The starting design is a nanobody (VHH) that lies against the β-strands of its target, a carboxypeptidase regulatory-like domain-containing protein from a candidate division NC10 bacterium. All structures and binding effects described here are predicted by computation, and none is measured in a laboratory.

Target sequence: MTMRRIGYVALVGWLTVLPSGSPAQEAMDASSLRLRWDVDPPAQGLQTVCGRVFNDQQMAARRVRVRVEGLDERGEVTRRRDGDVLGQISSRSAGLFCVSMAAGAATYRVTVVSVEWVAETQSP

Starting nanobody: QVQLVESGGGLVQAGDSLRLSCAASGRTFSFNFMGWFRQALGKEREFVAVIFWSGGRTYYTDSVKGRFTISRDNAKNTVYLQMNSLKPEDTAVYYCARRALDGGAQSDGPEGYIYWGQGTQVTVSS

Co-folded model of the target and the binder:
């Protein structure tokens, strides 16, 4: 992936500020993706966590992986499973994921653990 | 083995409607979700619309909300995509997808098996 060195993001109408004067190429990482997800009722001994990953960036996101952690009442991880976002997530769009795991967690935590940022392909 | 067969694609004008169908045949499974993805020329496959077997919950990608409607007919094991107000940017191969319910997810592997149809072309000209 080839990226130009750019140290800021436009601020008009959106209060997003990058550190000015940053010399390093700023890589967009997984934290720039937003998540919304739900936990289905248990079925057949499983609970399924499905949701969407929203891409507010100017580039497409692909090979996006999420990590779903089931936590007990003390907040300890008792179950962890990774899942793929199905397909690519275009700029200003959302991707779908579903991860199934054994039922029984008290709560769930979902994070994006990897992403590949790519330029949008132009149509002929 | 499950076979997914899409139908209903074609060449239409901007503003037209199409209805895609996806019928499953072969061995019966419980499915977590079923729905539609699309792949435009030069792009990777992207999520369009899904409907969950349990509860009927639906998700749509933002660019199709208000224009596309996903529905199912459980007796026919068929899922539909009603596409209204079609735009040239909706041009793509549309794939039916179904995710099998993953019994006993003990592995670190993917989120279960995804079954894909072979695709049906939708072309929207101006």
């Amino acid at each position: 992936m080839t990226m130009r060195r750019i140290g800021y993001v436009a601020l008009v109408g959106w209060l997003t500020v990058l550190p000015s004067g940053s010399p390093a190429q700023e890589a967009m990482d997984a934290s720039s993706l937003r998540l919304r997800w739900d936990v289905d009722p248990p079925a057949q001994g499983l609970q399924t966590v499905c949701g969407r990953v929203f891409n507010d960036q100017q580039m497409a996101a692909r090979r996006v992986r999420v990590r779903v952690e089931g936590l007990d009442e003390r907040g300890e991880v008792t179950r962890r499973r990774d899942g793929d976002v199905l397909g690519q997530i275009s700029s200003r769009s959302a991707g779908l994921f579903c991860v199934s795991m054994a039922a029984g967690a008290a709560t769930y935590r979902v994070t994006v653990v990897s992403v590949e940022w790519v330029a949008e392909t132009q149509s002929p | 083995q499950v076979q997914l067969v899409e139908s209903g694609g074609g060449l239409v004008q901007a503003g037209d409607s199409l209805r895609l169908s996806c019928a499953a045949s072969g061995r019966t499974f419980s499915f977590n979700f079923m729905g539609w993805f699309r792949q435009a020329l030069g792009k990777e496959r992207e999520f369009v619309a899904v409907i969950f077997w349990s509860g009927g919950r639906t998700y749509y990608t933002d660019s199709v909300k208000g224009r596309f409607t996903i529905s199912r007919d459980n007796a026919k094991n068929t899922v539909y995509l009603q596409m209204n107000s079609l735009k040239p940017e909706d041009t793509a191969v549309y794939y039916c997808a179904r995710r099998a319910l993953d019994g006993g997810a003990q592995s670190d592997g993917p989120e279960g098996y995804i079954y894909w149809g072979q695709g049906t072309q939708v072309t929207v000209s101006s």

Residues are numbered sequentially along each chain, not by an antibody scheme. The binder's F33, F37, F47, V50, F52 and I114 cover a hydrophobic patch formed by target C50, L86, G95, L96 and C98. Polar contacts surround it. Binder R57 forms a salt bridge with target D40, binder Y59 hydrogen-bonds to target D38, and the framework's R45 and E46 hydrogen-bond to target Q88 and S90. Each step makes one mutation in the baseline, the best binder so far.

Step 1 is R57T, which shortens the CDR2 arginine paired with target D40. The mutant ranks far worse than the starting design and is dropped. The model cannot place it reliably on the target, so its contacts are unknown. Threonine is neutral and probably too short to reach the aspartate, which would leave that charge without a partner.

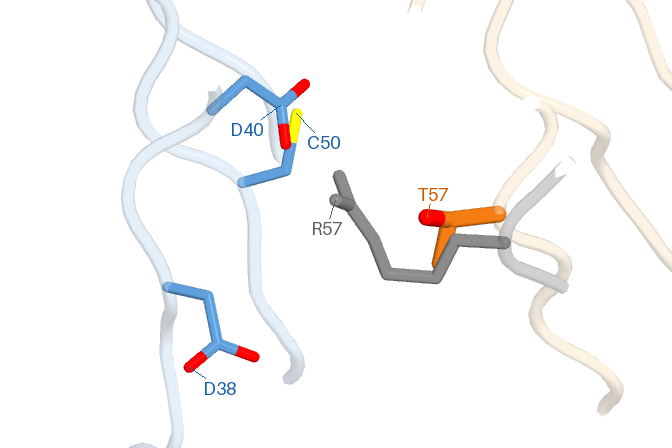
R57T near target D38, D40 and C50, with the old side chain in gray, the new one in orange and target residues in blue. Throughout, dashed lines are the polar contacts of just the one model drawn; the text goes by what most predictions agree on, which may be fewer bonds.

Step 2, G104I, puts a branched hydrocarbon on a CDR3 glycine that only grazes target L46. The result is a large predicted loss, and the baseline stays. No dependable binding geometry emerges, and so faint an original contact does not explain the loss. The loop may need the flexibility or small size of glycine here.

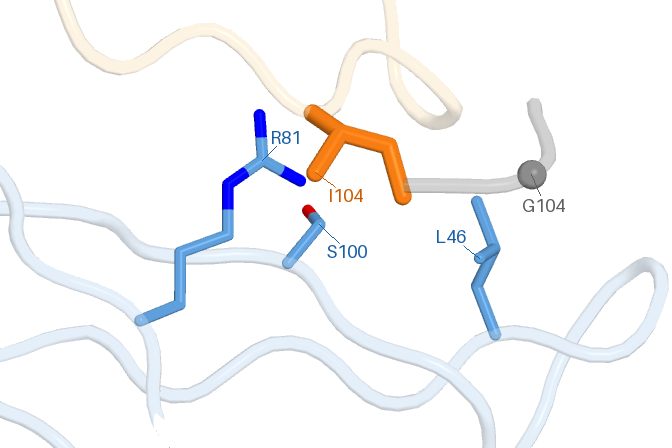
G104I overlaid on the baseline pose, with target L46, R81 and S100.

Step 3, F52Y, adds a hydroxyl to the CDR2 ring that rests against target C50 and C98. By the model, this variant is far less likely to bind, and it is set aside. Its placement is uncertain. One possibility is that the hydroxyl lands against the cysteines, where it would give up water without finding a good hydrogen bond in return.

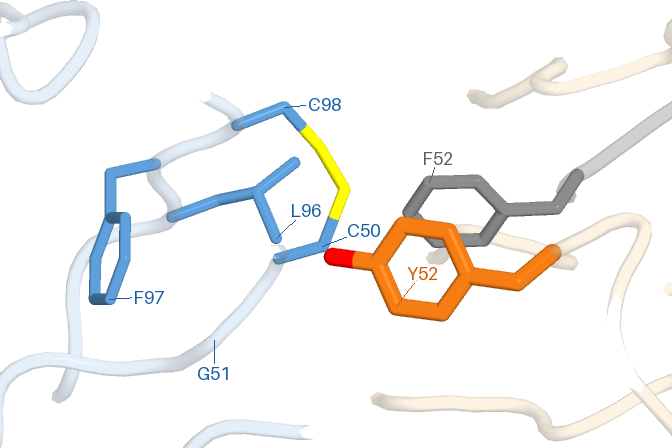
F52Y beside target C50, L96 and C98.

Step 4, Y59F, removes the hydroxyl from a CDR2 tyrosine that hydrogen-bonds to target D38 and lies against target G51, R52 and L96. The mutation is computed to be strongly unfavorable and is not kept. The complex is too uncertain to yield new contacts. Since the ring is preserved, the bond to D38 is the likeliest missing piece.

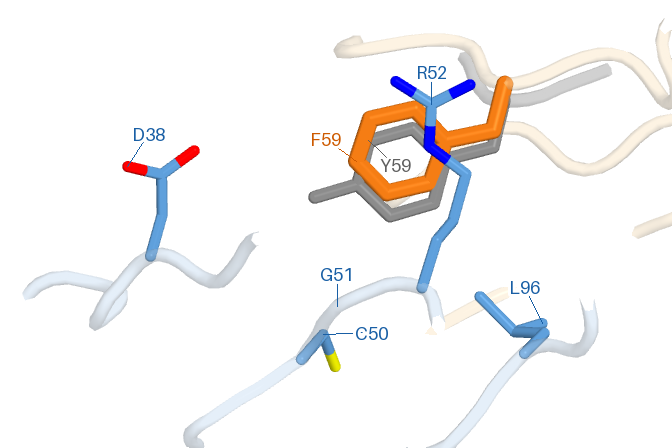
Y59F among target D38, G51, R52 and L96.

Step 5, G104Y, returns to the glycine at the edge of target L46 and gives it an aromatic side chain. It comes out far behind in the prediction, leaving the baseline unchanged. The model finds no settled arrangement for the pair. Branched and aromatic replacements fare alike, which suggests that this part of CDR3 has little room or adopts a backbone shape suited to glycine.

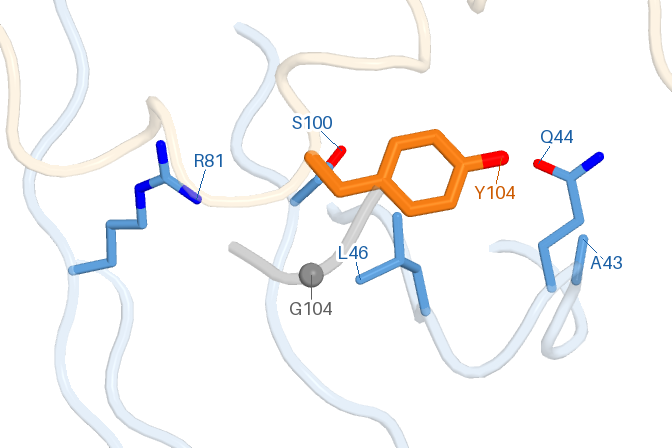
G104Y superimposed on the baseline pose, near target Q44, L46, R81 and S100.

Step 6, G109L, replaces another CDR3 glycine, one in marginal contact with target D82. The variant ranks far worse and is discarded. There is no trustworthy pose to show why. Leucine may restrict a turn in the loop, or push a greasy group toward the charged target residues R81 and D82.

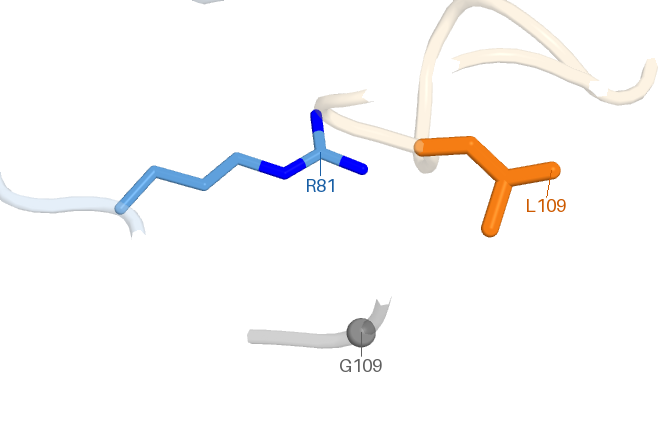
G109L laid onto the baseline pose next to target R81.

Step 7, Y59R, swaps the tyrosine that spans target D38, G51, R52 and L96 for a long, positively charged side chain. The predicted loss is large, so tyrosine remains. The mutant's position on the target is unresolved. Arginine could in principle pair with D38, but it lacks the aromatic ring and would bring a like charge close to target R52. Together with Y59F, this suggests that the site favors a hydroxyl held in place by a ring.

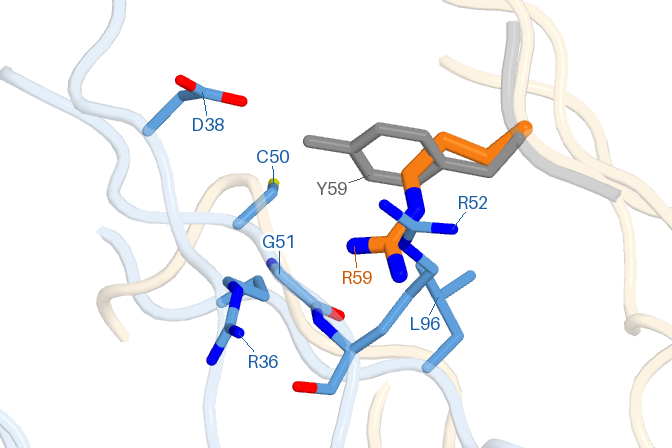
Y59R overlaid on the baseline pose, with target R36, D38, R52 and L96.

Step 8, A105G, removes the methyl group from a CDR3 alanine that brushes target L46, R79, R81, S100 and M101. The model rates the mutant much less likely to bind, and the baseline stands. It has no well-defined docking, and the light original contacts offer little explanation. A new glycine directly after binder G103 and G104 may make the loop too floppy to hold its shape.

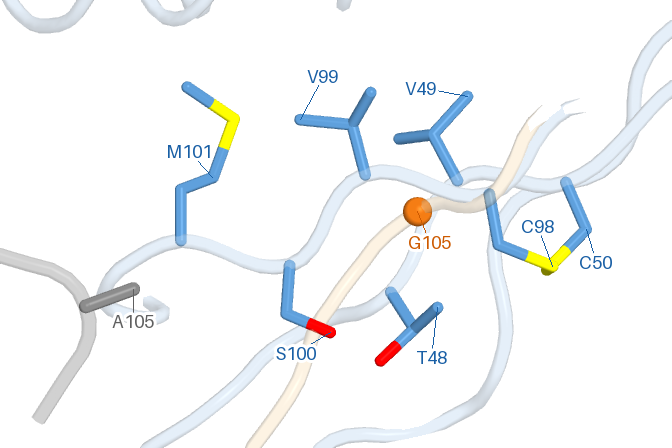
A105G placed on the baseline pose, with target T48, V99, S100 and M101.

Step 9, V50R, exchanges a small CDR2 side chain seated on target L96 for arginine. This is computed to be highly unfavorable, and valine is retained. No reliable complex is predicted. The valine sits within the hydrophobic center of the interface, where a bulky charged group would probably be both crowded and cut off from water.

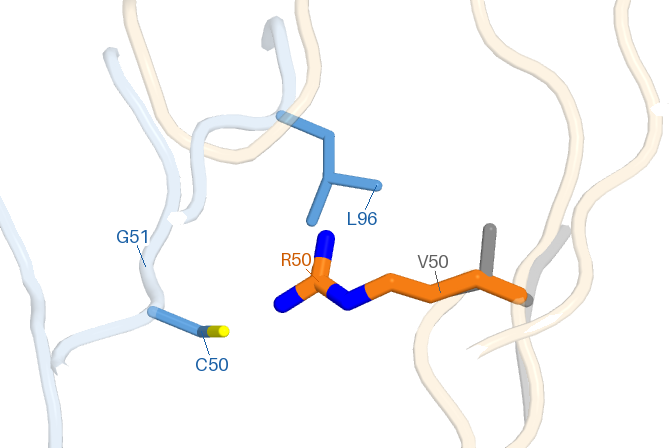
V50R superimposed on the baseline pose, beside target C50, G51 and L96.

Step 10, F52W, enlarges the ring that covers target C50 and C98. It ranks worse and is dropped, although the setback is smaller than with tyrosine. The pose is again doubtful. The indole may fit this surface awkwardly, but size alone cannot account for both results, because the larger ring costs less.

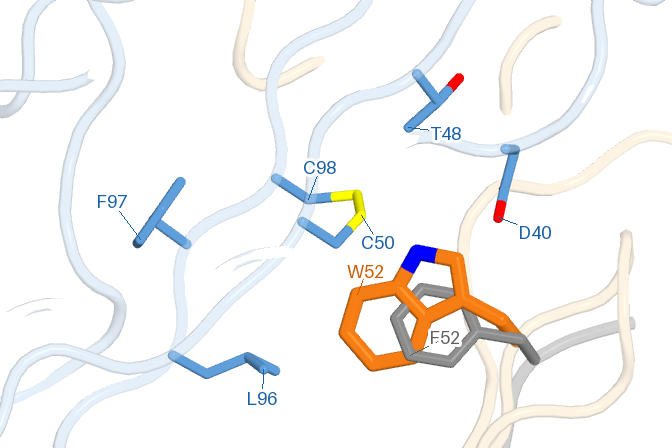
F52W with target D40, T48, C50, L96 and C98.

Step 11, R57E, reverses the charge of the binder residue that bridges to target D40. The variant falls far behind in the prediction, and the starting design is still the baseline. Its contacts cannot be read with confidence. Glutamate would likely be repelled by target D38 and D40, and because neutral threonine also loses heavily, the positive charge itself appears to matter.

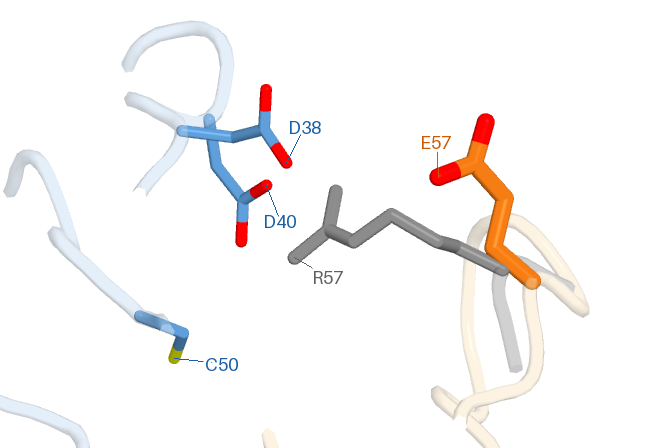
R57E laid onto the baseline pose, near target D38, D40 and C50.

Step 12, F52K, replaces the phenyl ring on target C50 and C98 with a flexible chain ending in a positive charge. This is a predicted gain, and the mutant becomes the baseline. K52 forms a salt bridge with target D40 and still lies against C50, though no longer against C98. Binder R57 gives up its own bridge to D40. Nearby, binder Y59 shifts its packing from target G51 to C50, binder D62 meets target F54, and binder T61 loses its hydrogen bond to target S93. Position 52 seems to straddle the border between the hydrophobic patch and its acidic rim. Lysine can serve both, with methylene groups for the cysteine and an ammonium tip for the aspartate, whereas none of the aromatic residues supplies a charge.

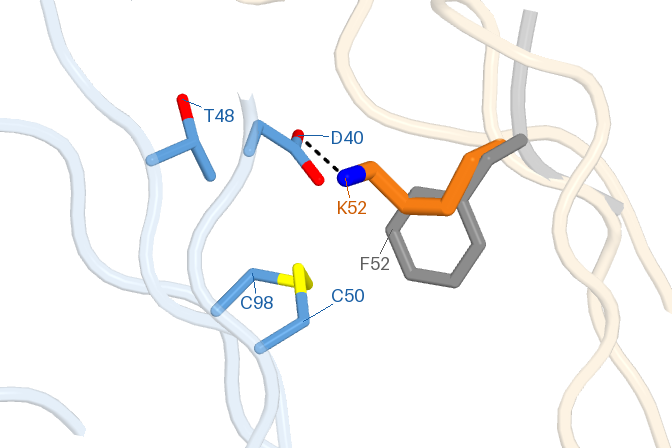
F52K alongside target D40, T48, C50 and C98.

Step 13 adds F33E to the K52 baseline, changing the CDR1 phenylalanine that contacts target L86, L96 and C98. The variant is far less likely to bind, by the model, and F33 stays. No convincing bound arrangement is found. The mutation presumably removes a central piece of nonpolar packing and buries a carboxylate among side chains that cannot compensate for its charge.

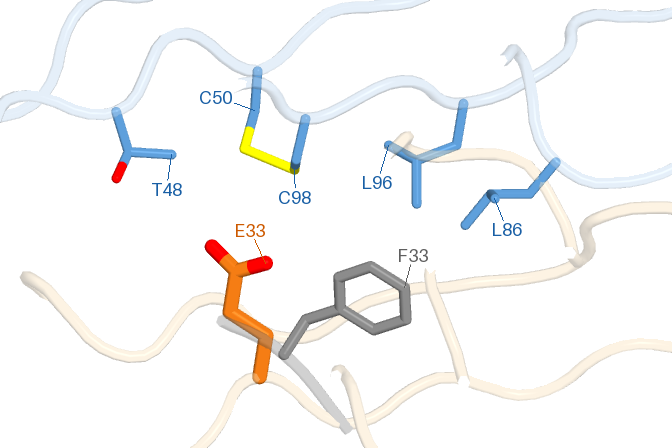
F33E overlaid on the baseline pose, among target C50, L86, L96 and C98.

Step 14, N32Y, alters the neighboring CDR1 asparagine, which makes only glancing contact with target T48 and S100. The mutation is computed to be very unfavorable and is not carried forward. Y32 rests against S100 and hydrogen-bonds to it. Elsewhere, however, binder R57 loses its packing against target D38, binder Y59 loses its hydrogen bond to that same aspartate, and binder T61 loses one to the backbone of target A94. The larger side chain may nudge the nanobody out of register, gaining a local contact at the expense of more valuable ones. That reading agrees with Y59F, which also removes the bond to D38.

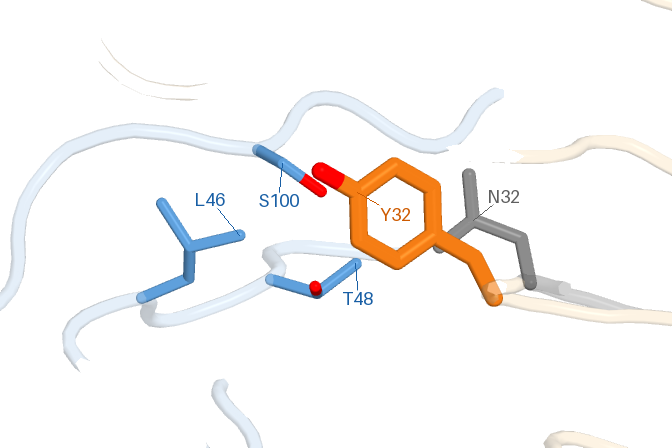
N32Y next to target L46, T48 and S100.

Step 15, G112Q, gives a polar side chain to a CDR3 glycine that has no persistent contact with the target. It comes out ahead of the K52 baseline in the prediction and is kept. Q112 lies along target V99 and S100 and hydrogen-bonds to both the backbone and the side chain of S100. Other parts of the loop also engage, with binder L101 settling against target S100 and binder P110 against target L46. Glutamine appears long enough to reach the strand, and its amide suits the polar groups there. Anchoring the loop at this point may help its neighbors pack.

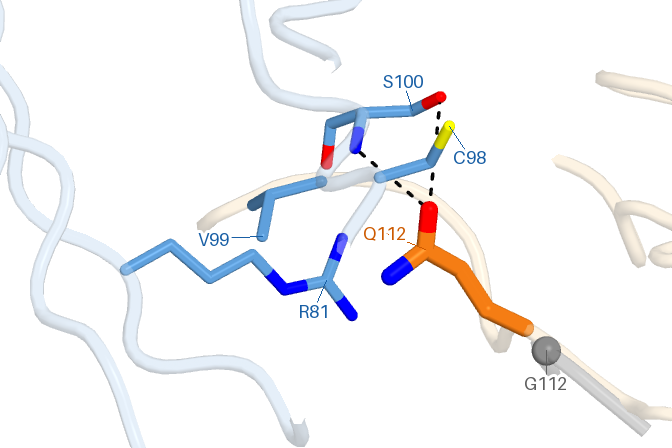
G112Q with target R81, C98, V99 and S100.

The best design overall carries F52K and G112Q. It ranks far better than the starting nanobody, and its interface is predicted with confidence.

Final nanobody: QVQLVESGGGLVQAGDSLRLSCAASGRTFSFNFMGWFRQALGKEREFVAVIKWSGGRTYYTDSVKGRFTISRDNAKNTVYLQMNSLKPEDTAVYYCARRALDGGAQSDGPEQYIYWGQGTQVTVSS

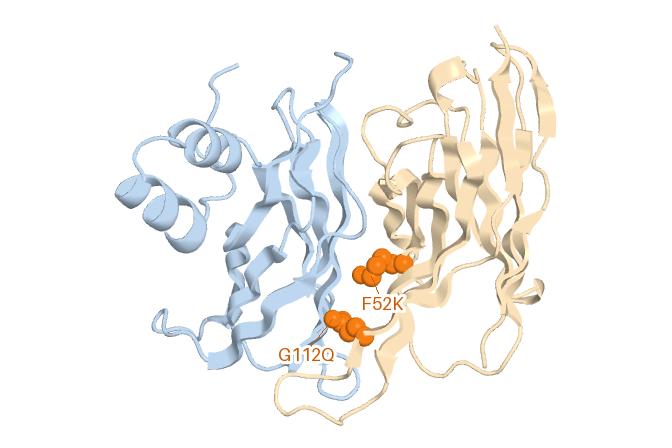
The whole final complex, with the target in pale blue, the binder in pale orange and the side chains changed by F52K and G112Q as orange spheres.

For this target, the predictions favor a binder with a nonpolar center over target L86, L96 and C98. Aromatic side chains at binder positions 33, 37 and 47 and aliphatic ones at 50 and 114 provide it, although only 33 and 50 are tested by mutation. At the acidic rim, the favored arrangement has binder K52 paired with target D40, binder R57 now forming a salt bridge with target D38, and binder Y59 offering its hydroxyl to D38 while its ring covers target C50, R52 and L96. On the CDR3 side, glutamine at 112 ties the loop to target S100. The framework hydrogen bonds to target Q88 and S90 are present in both the starting and final models.

The predictions argue against glutamate at binder position 33 or arginine at 50, larger rings at 52, removing the positive charge at 57, and replacing the tyrosine at 59. They also caution against treating a lightly contacting residue as free to change, since binder N32, G104, A105 and G109 are each favored over every replacement tried.